# Exploring substitutions in a minibinder for a YlbF family regulator

The target is a YlbF family regulator with this sequence: MDGSDYDRPLDPVEVERRIRITADRIEDGVGKVKRANISAKDSERLYRLEKARIKDFYRGQGLSHADAETKATLETAEYLEERDHNQAAYEYARDYLYGLKDMLSSLQTQAKGLSAAYPMAGRGL

The starting minibinder is: MSPDEVDADRELDDIMKHLVAVAKLLPPREFAEIYEAHLPRIEELFPRGTPEAVARARRKLAYALRKVREKEEELRRR

All the structures here are predictions, and every verdict on binding is computed from them rather than measured.

## Ala21Phe and Tyr63Ser

The first candidate enlarges Ala21 in the binder's first helix and shrinks Tyr63 in its third. The starting design, our current lead, has no reliable placement on the target, so neither residue has known contacts.

Predicted affinity is lower. The candidate cannot be placed reliably either, and the effects of adding one aromatic ring and removing another cannot be separated.

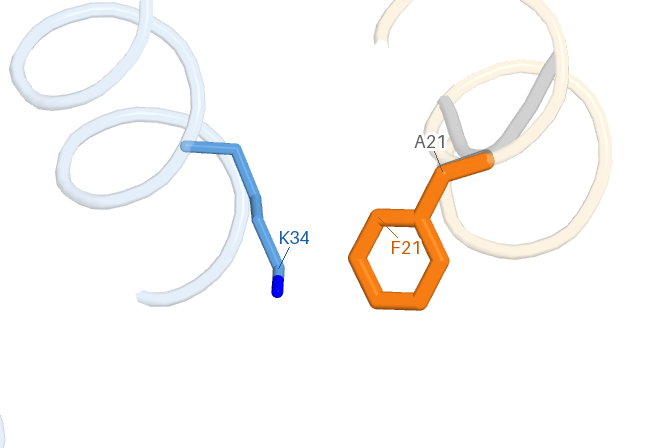
Ala21Phe near target Lys34, with the old binder laid onto the new pose; old side chains are gray, new ones orange and target residues blue. Here and below, any dashes link polar atoms that lie close in one sampled model; the discussion ignores those that don't recur across predictions.

## Val20Leu and Tyr63Thr

Val20, in the binder's first helix, grows by a carbon, while Tyr63 becomes a small, polar threonine. Neither has an established partner on the target.

This pair makes a poorer predicted binder. Its position remains uncertain, leaving no contacts to explain why.

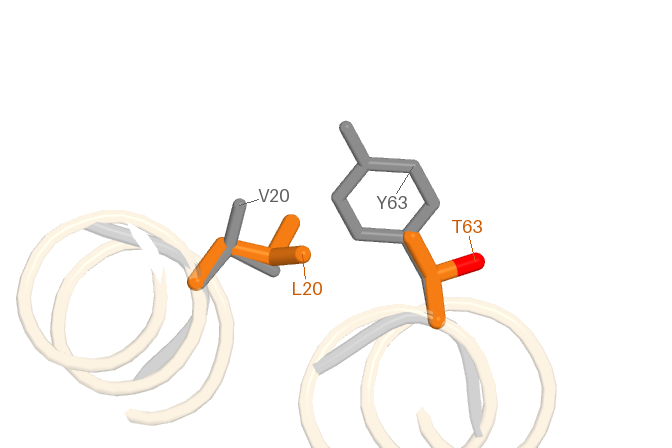
Val20Leu and Tyr63Thr, with the old binder laid onto the new pose and no target residue near enough to draw.

## Leu25Phe

Leu25, whose contacts are also unknown, ends the binder's first helix. Phenylalanine keeps the site hydrophobic but makes it larger and flatter.

The result is lower predicted affinity. With no trustworthy model of the complex, the cause stays open.

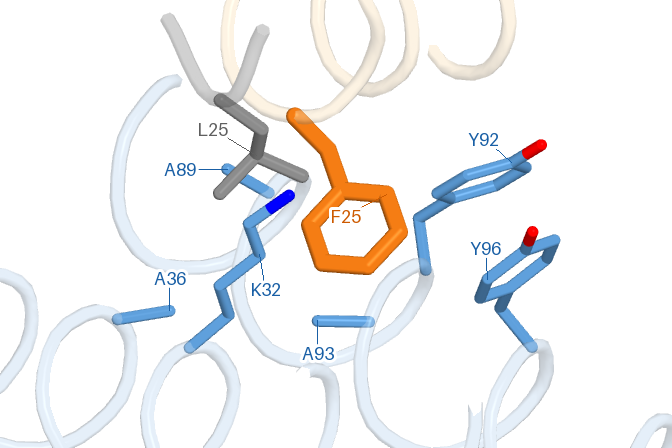
Leu25Phe among target Lys32, Ala36, Ala89, Tyr92, Ala93 and Tyr96.

## Val20Thr

Threonine preserves the branched shape of binder Val20, still without a known partner, but exchanges a methyl group for a hydroxyl.

Predicted affinity falls, and the placement stays unresolved. The position may prefer a nonpolar side chain, though no contacts confirm that here.

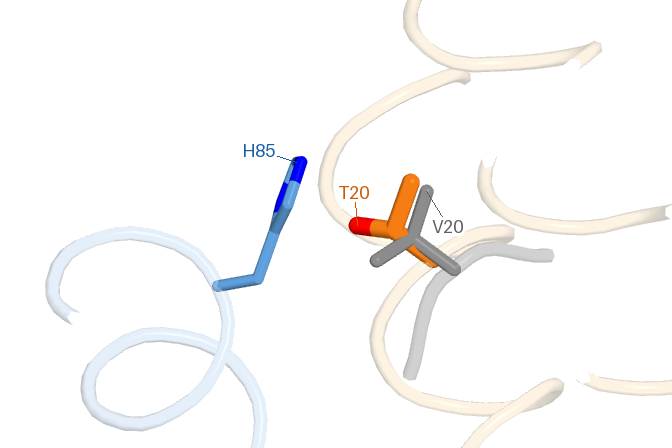
Val20Thr beside target His85.

## Lys24Thr and Leu26Tyr

This candidate removes the positive charge of Lys24 in the binder's first helix and puts an aromatic ring at Leu26, in the following loop. What the old residues touch is unknown.

It is a poorer predicted binder than the starting design. No dependable arrangement emerges, and either substitution could be responsible.

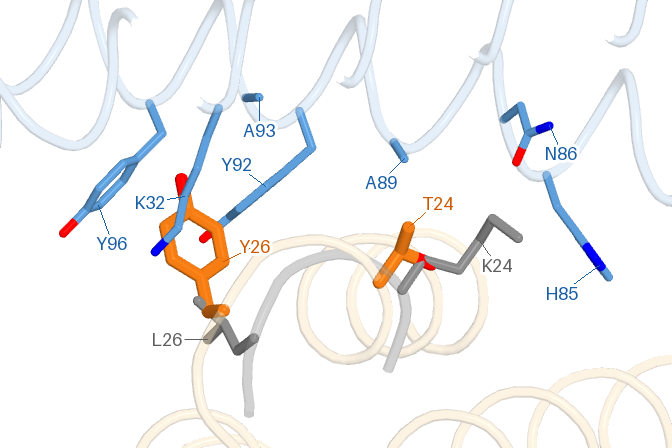
Lys24Thr and Leu26Tyr with target residues including Lys32, His85, Asn86 and Tyr92.

## Leu26Asp

The binder's loop residue Leu26, with no assignable contacts, becomes a short, negatively charged aspartate.

Predicted affinity is higher, and this candidate becomes the current lead. The binder now takes a credible position, with its Asp26 forming a salt bridge to target Lys32. A small polar group probably suits the surroundings of that lysine better than a greasy leucine does.

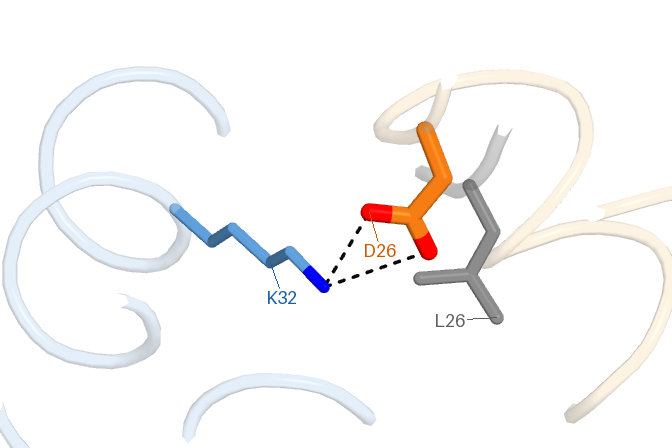
Leu26Asp beside target Lys32.

## His18Gln and Lys60Ser

In the current lead, His18 on the first helix rests against target Tyr92 and hydrogen bonds to it, while Lys60 on the third only grazes target His85. They become glutamine and serine, respectively.

Together they give much higher predicted affinity, and both are carried forward. Binder Gln18 keeps both interactions with target Tyr92, and binder Ser60 hydrogen bonds to target His85. Elsewhere, binder Lys17 gains a salt bridge to target Glu91 and binder Tyr63 settles against target Glu82, although binder Lys24 stops packing against target His85.

Trading a long lysine for a short hydrogen-bonding side chain may let the helices seat better, but neither substitution can be credited alone.

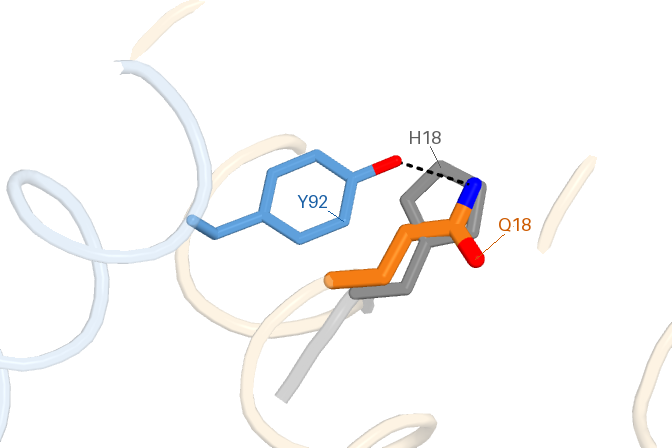
His18Gln beside target Tyr92.

## Lys24Gln

Binder Lys24 forms a salt bridge with target Glu82, and both touches and hydrogen bonds to target Asn86. Glutamine can also hydrogen bond, but is shorter and neutral.

The candidate is a far poorer predicted binder and can no longer be placed with confidence. Lysine's reach, its charge or both seem important at this polar patch.

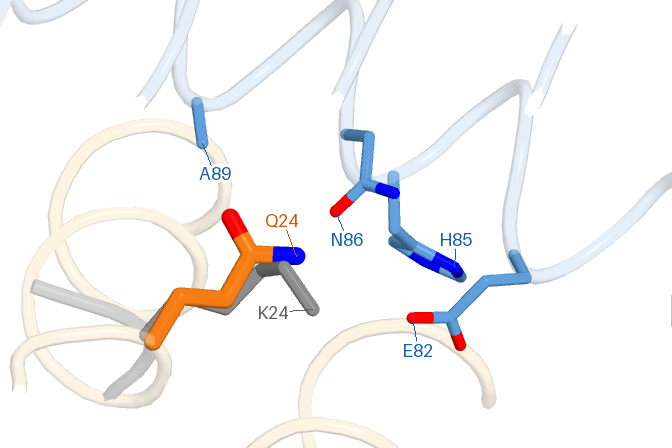
Lys24Gln laid onto the earlier design's pose, near target Glu82, His85, Asn86 and Ala89.

## Lys17Arg and Leu25Phe

Two residues in the binder's first helix grow here. Lys17 pairs with target Glu91, while Leu25 nestles against target Lys32 and Ala36 and makes a backbone hydrogen bond to target Arg35.

Predicted affinity comes out lower. Binder Arg17 retains the salt bridge and adds contact with target Ala88, but binder Phe25 keeps only target Ala36. Binder Lys24 also loses its packing against target Asn86. The ring is a plausible culprit, since it also hurt the starting design, but this pair does not isolate it.

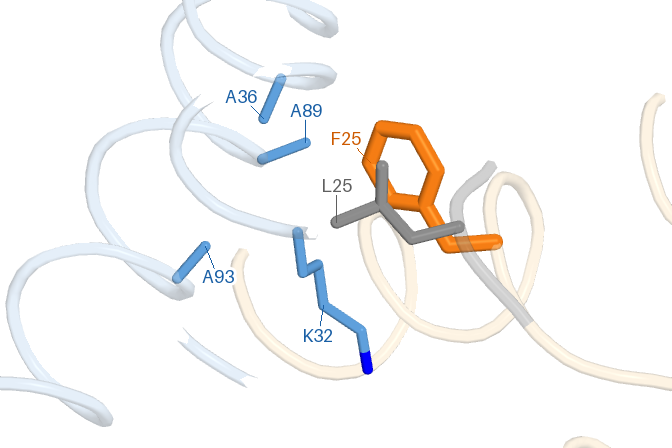
Leu25Phe among target Lys32, Ala36, Ala89 and Ala93.

## Val20Ile and Tyr63Leu

Binder Val20 leans on target His85. Binder Tyr63 lies across target Glu81, Glu82 and His85, with a hydrogen bond to that Glu82. The candidate enlarges the valine and swaps the tyrosine for leucine.

Predicted affinity drops sharply, and the binder shifts. Its Ile20 still meets target His85, as its Lys24 now does, but its Leu63 finds no lasting partner. The salt bridge to target Glu91 and the hydrogen bonds to target Arg35 and His85 disappear. Losing the broad, hydrogen-bonding ring is a likely cause, though the bulkier isoleucine may contribute.

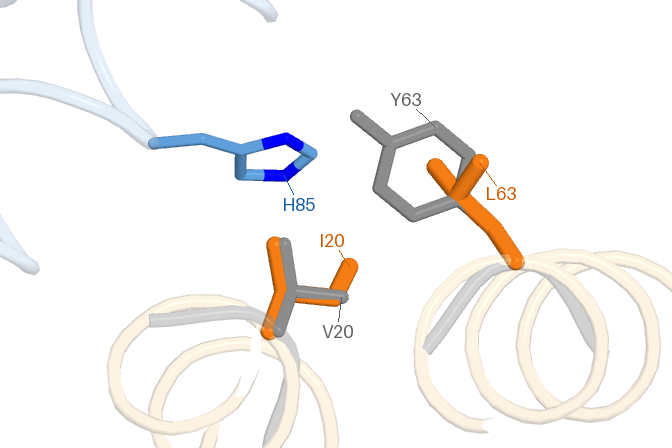
Val20Ile and Tyr63Leu near target His85, with the old binder laid onto the new pose.

## Asp26Ser

Binder Asp26, the salt-bridge partner of target Lys32, becomes a small, uncharged serine.

Predicted affinity is essentially unchanged, and the current lead keeps aspartate. Binder Ser26 hydrogen bonds to the same lysine, while binder Leu25 loses its backbone bond to target Arg35. A compact polar partner appears sufficient here, even without a charge.

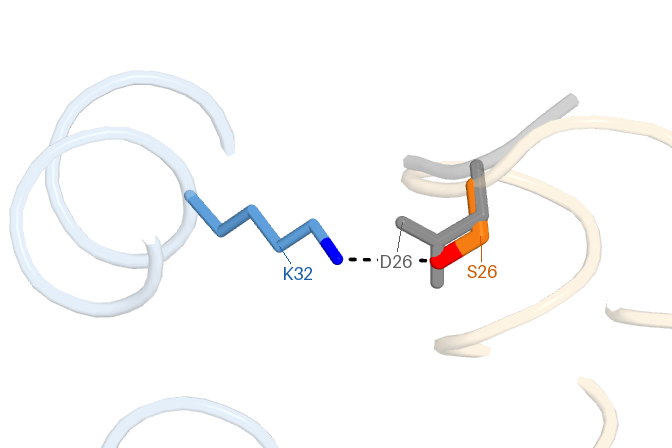
Asp26Ser beside target Lys32.

## Leu25His

A polar histidine ring replaces binder Leu25, which touches target Lys32 and Ala36 and has the backbone bond to target Arg35.

This makes a much poorer predicted binder. Of those target partners only Ala36 remains, and binder Lys24 no longer packs against target Asn86. Histidine probably matches alanine's methyl group and lysine's hydrocarbon stem less well than leucine does.

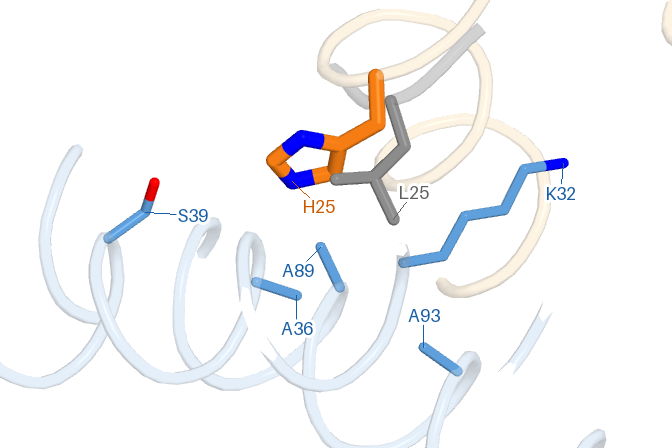
Leu25His among target Lys32, Ala36, Ser39, Ala89 and Ala93.

## Leu25Asp

The same binder leucine now becomes aspartate, putting a negative charge where it meets target Lys32, Arg35 and Ala36.

Predicted affinity is far lower. Binder Asp25 holds no consistent contact, and binder Lys24 again loses its packing against target Asn86. Despite the positive charges nearby, this spot seems to call for a hydrophobic group, and shielding a carboxylate from water is costly.

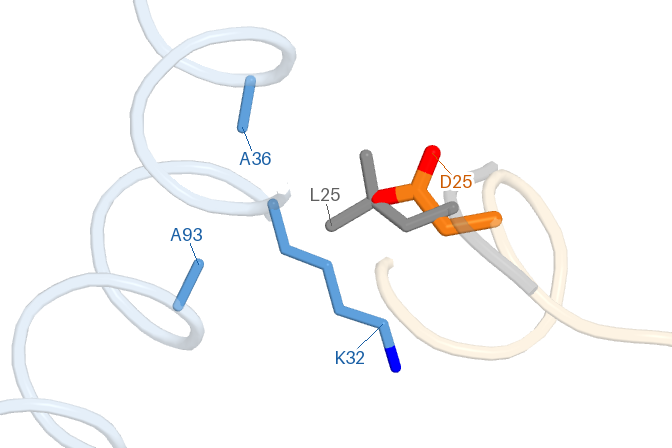
Leu25Asp near target Lys32, Ala36 and Ala93.

## Asp26Tyr

In the binder's loop, a bulky tyrosine replaces the aspartate that pairs with target Lys32.

A large fall in predicted affinity follows. The ring rests against that lysine with no salt bridge. Binder Leu25 gains contact with target Ala89 but loses its bond to target Arg35, and binder Ser60 loses its bond to target His85. Because neutral serine is tolerated, bulk or the missing polar contact is a likelier explanation than charge alone.

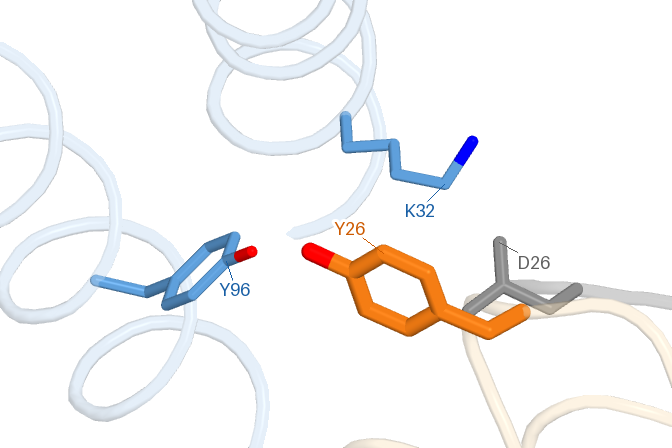
Asp26Tyr near target Lys32 and Tyr96.

## Lys17Arg and Arg59Glu

Binder Lys17, paired with target Glu91, becomes arginine. On the binder's third helix, Arg59, which only brushes target Glu81, reverses its charge.

The candidate is a poorer predicted binder. Its Arg17 lacks the salt bridge and merely skims target Tyr92, while its Glu59 sits near the similarly negative target Glu81. Binder Lys24 gains contact with target His85, but binder Ser60 loses its hydrogen bond there, and binder Tyr63 loses its packing against target Glu82. Repulsion may unsettle the interface, although the arginine could share the blame.

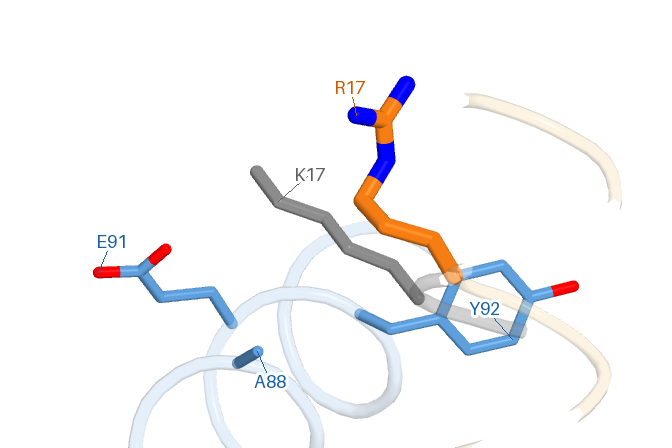
Lys17Arg near target Ala88, Glu91 and Tyr92.

## Asp26Glu and Lys67Gln

Both old residues form salt bridges: binder Asp26 with target Lys32, and binder Lys67, on the third helix, with target Glu82. The first is lengthened and the second neutralized.

Predicted affinity is much lower. Binder Glu26 keeps its bridge and also lies against the lysine, but binder Gln67 has no stable partner. Hydrogen bonds to target Arg35 and His85 vanish, as does binder Tyr63's packing against target Glu82. The lost positive charge is the more obvious suspect, though the longer glutamate may also matter.

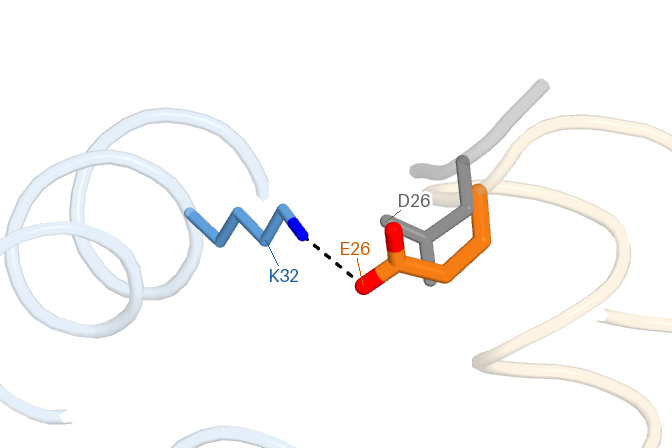
Asp26Glu beside target Lys32.

## Arg59Glu and Lys67Ile

Two positive residues leave the binder's third helix: Arg59, at the fringe of target Glu81, and Lys67, bridged to target Glu82.

The outcome is a far poorer predicted binder with no reliable placement. There are no new contacts to interpret, but making this helix more negative plausibly works against it opposite two glutamates.

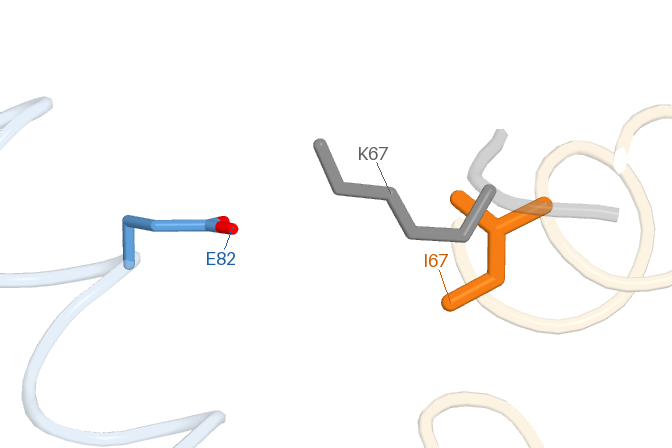
Lys67Ile beside target Glu82.

## Tyr63Trp

Binder Tyr63 covers target Glu81, Glu82 and His85 and hydrogen bonds to that Glu82. Tryptophan has a larger ring system and can also donate a hydrogen bond.

Predicted affinity rises, making this the current lead. Binder Trp63 keeps all of tyrosine's interactions, and binder Val20 and Lys24 now both reach target Ala89. In exchange, that lysine gives up its salt bridge to target Glu82 and its packing against target Asn86, and binder Leu25 loses its backbone bond to target Arg35. The larger ring may encourage a snugger fit that outweighs these losses.

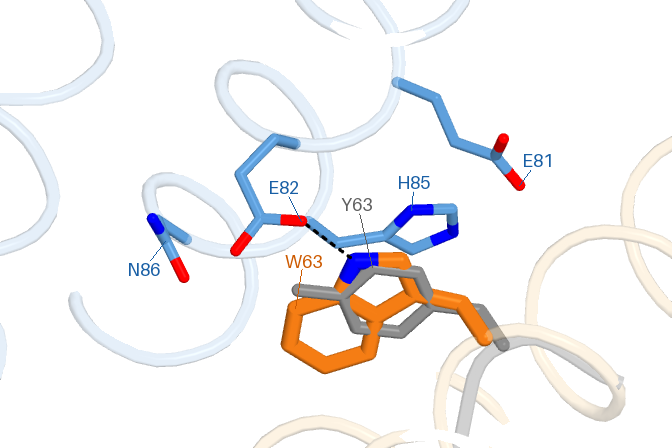
Tyr63Trp among target Glu81, Glu82, His85 and Asn86.

## Val20Ala

Binder Val20 now sits against target His85 and Ala89. Alanine trims it to a single methyl group.

Predicted affinity is far lower, and the binder's position becomes uncertain. Valine probably fills a space between the helices that alanine leaves empty.

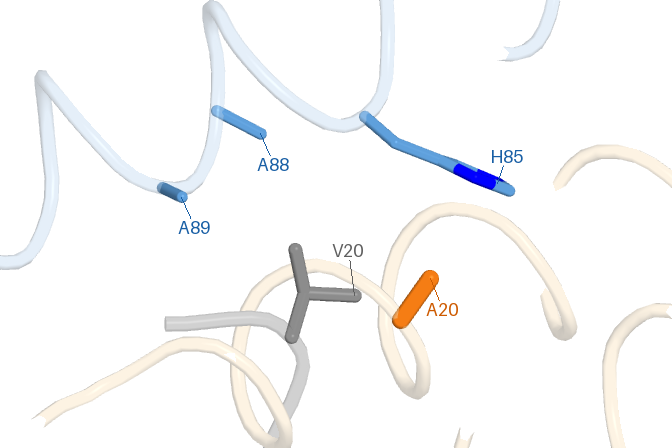
Val20Ala near target His85, Ala88 and Ala89.

## The design with His18Gln, Leu26Asp, Lys60Ser and Tyr63Trp

The best design overall carries these four substitutions: MSPDEVDADRELDDIMKQLVAVAKLDPPREFAEIYEAHLPRIEELFPRGTPEAVARARRSLAWALRKVREKEEELRRR

Its predicted affinity is much higher than that of the starting design, and its interface is modelled with confidence.

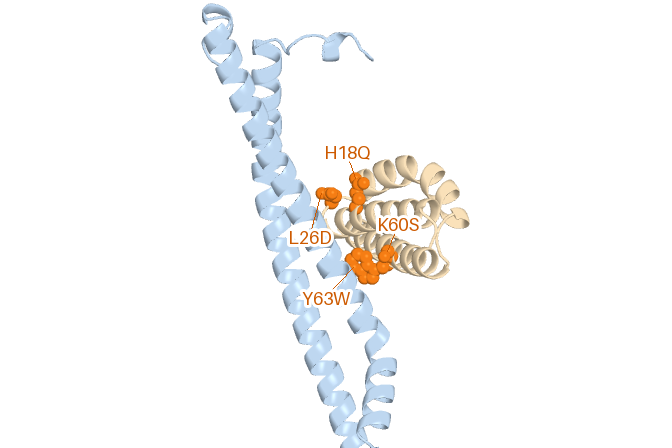
The whole final complex, with the target pale blue, the binder pale orange and the side chains that differ from the start as orange spheres.

## What this target wants from a binder

The predictions favor a first helix with a compact hydrophobic center. Binder Val20 meets target His85 and Ala89, binder Ala21 meets target Ala89 and Tyr92, and binder Leu25 meets target Lys32 and Ala36. Longer polar side chains surround them: binder Lys17 pairs with target Glu91, binder Gln18 rests on target Tyr92, and binder Lys24 hydrogen bonds to target Ser39 and Asn86. In the loop, binder position 26 does best with a small polar partner for target Lys32, either aspartate or serine.

On the third helix, the predictions favor a large, hydrogen-bonding aromatic at binder position 63, with tryptophan ahead of tyrosine, spread over target Glu81, Glu82 and His85. On either side, binder Ser60 hydrogen bonds to target His85 and binder Lys67 supplies a positive charge for target Glu82.

The computed results argue against shrinking binder Val20 or making it polar, replacing Lys24 with a shorter neutral residue, putting a ring or an acid at position 25, and placing a bulky ring at position 26. Removing the aromatic at binder position 63 or making the third helix more negative also looks unfavorable, although that evidence comes only from paired substitutions.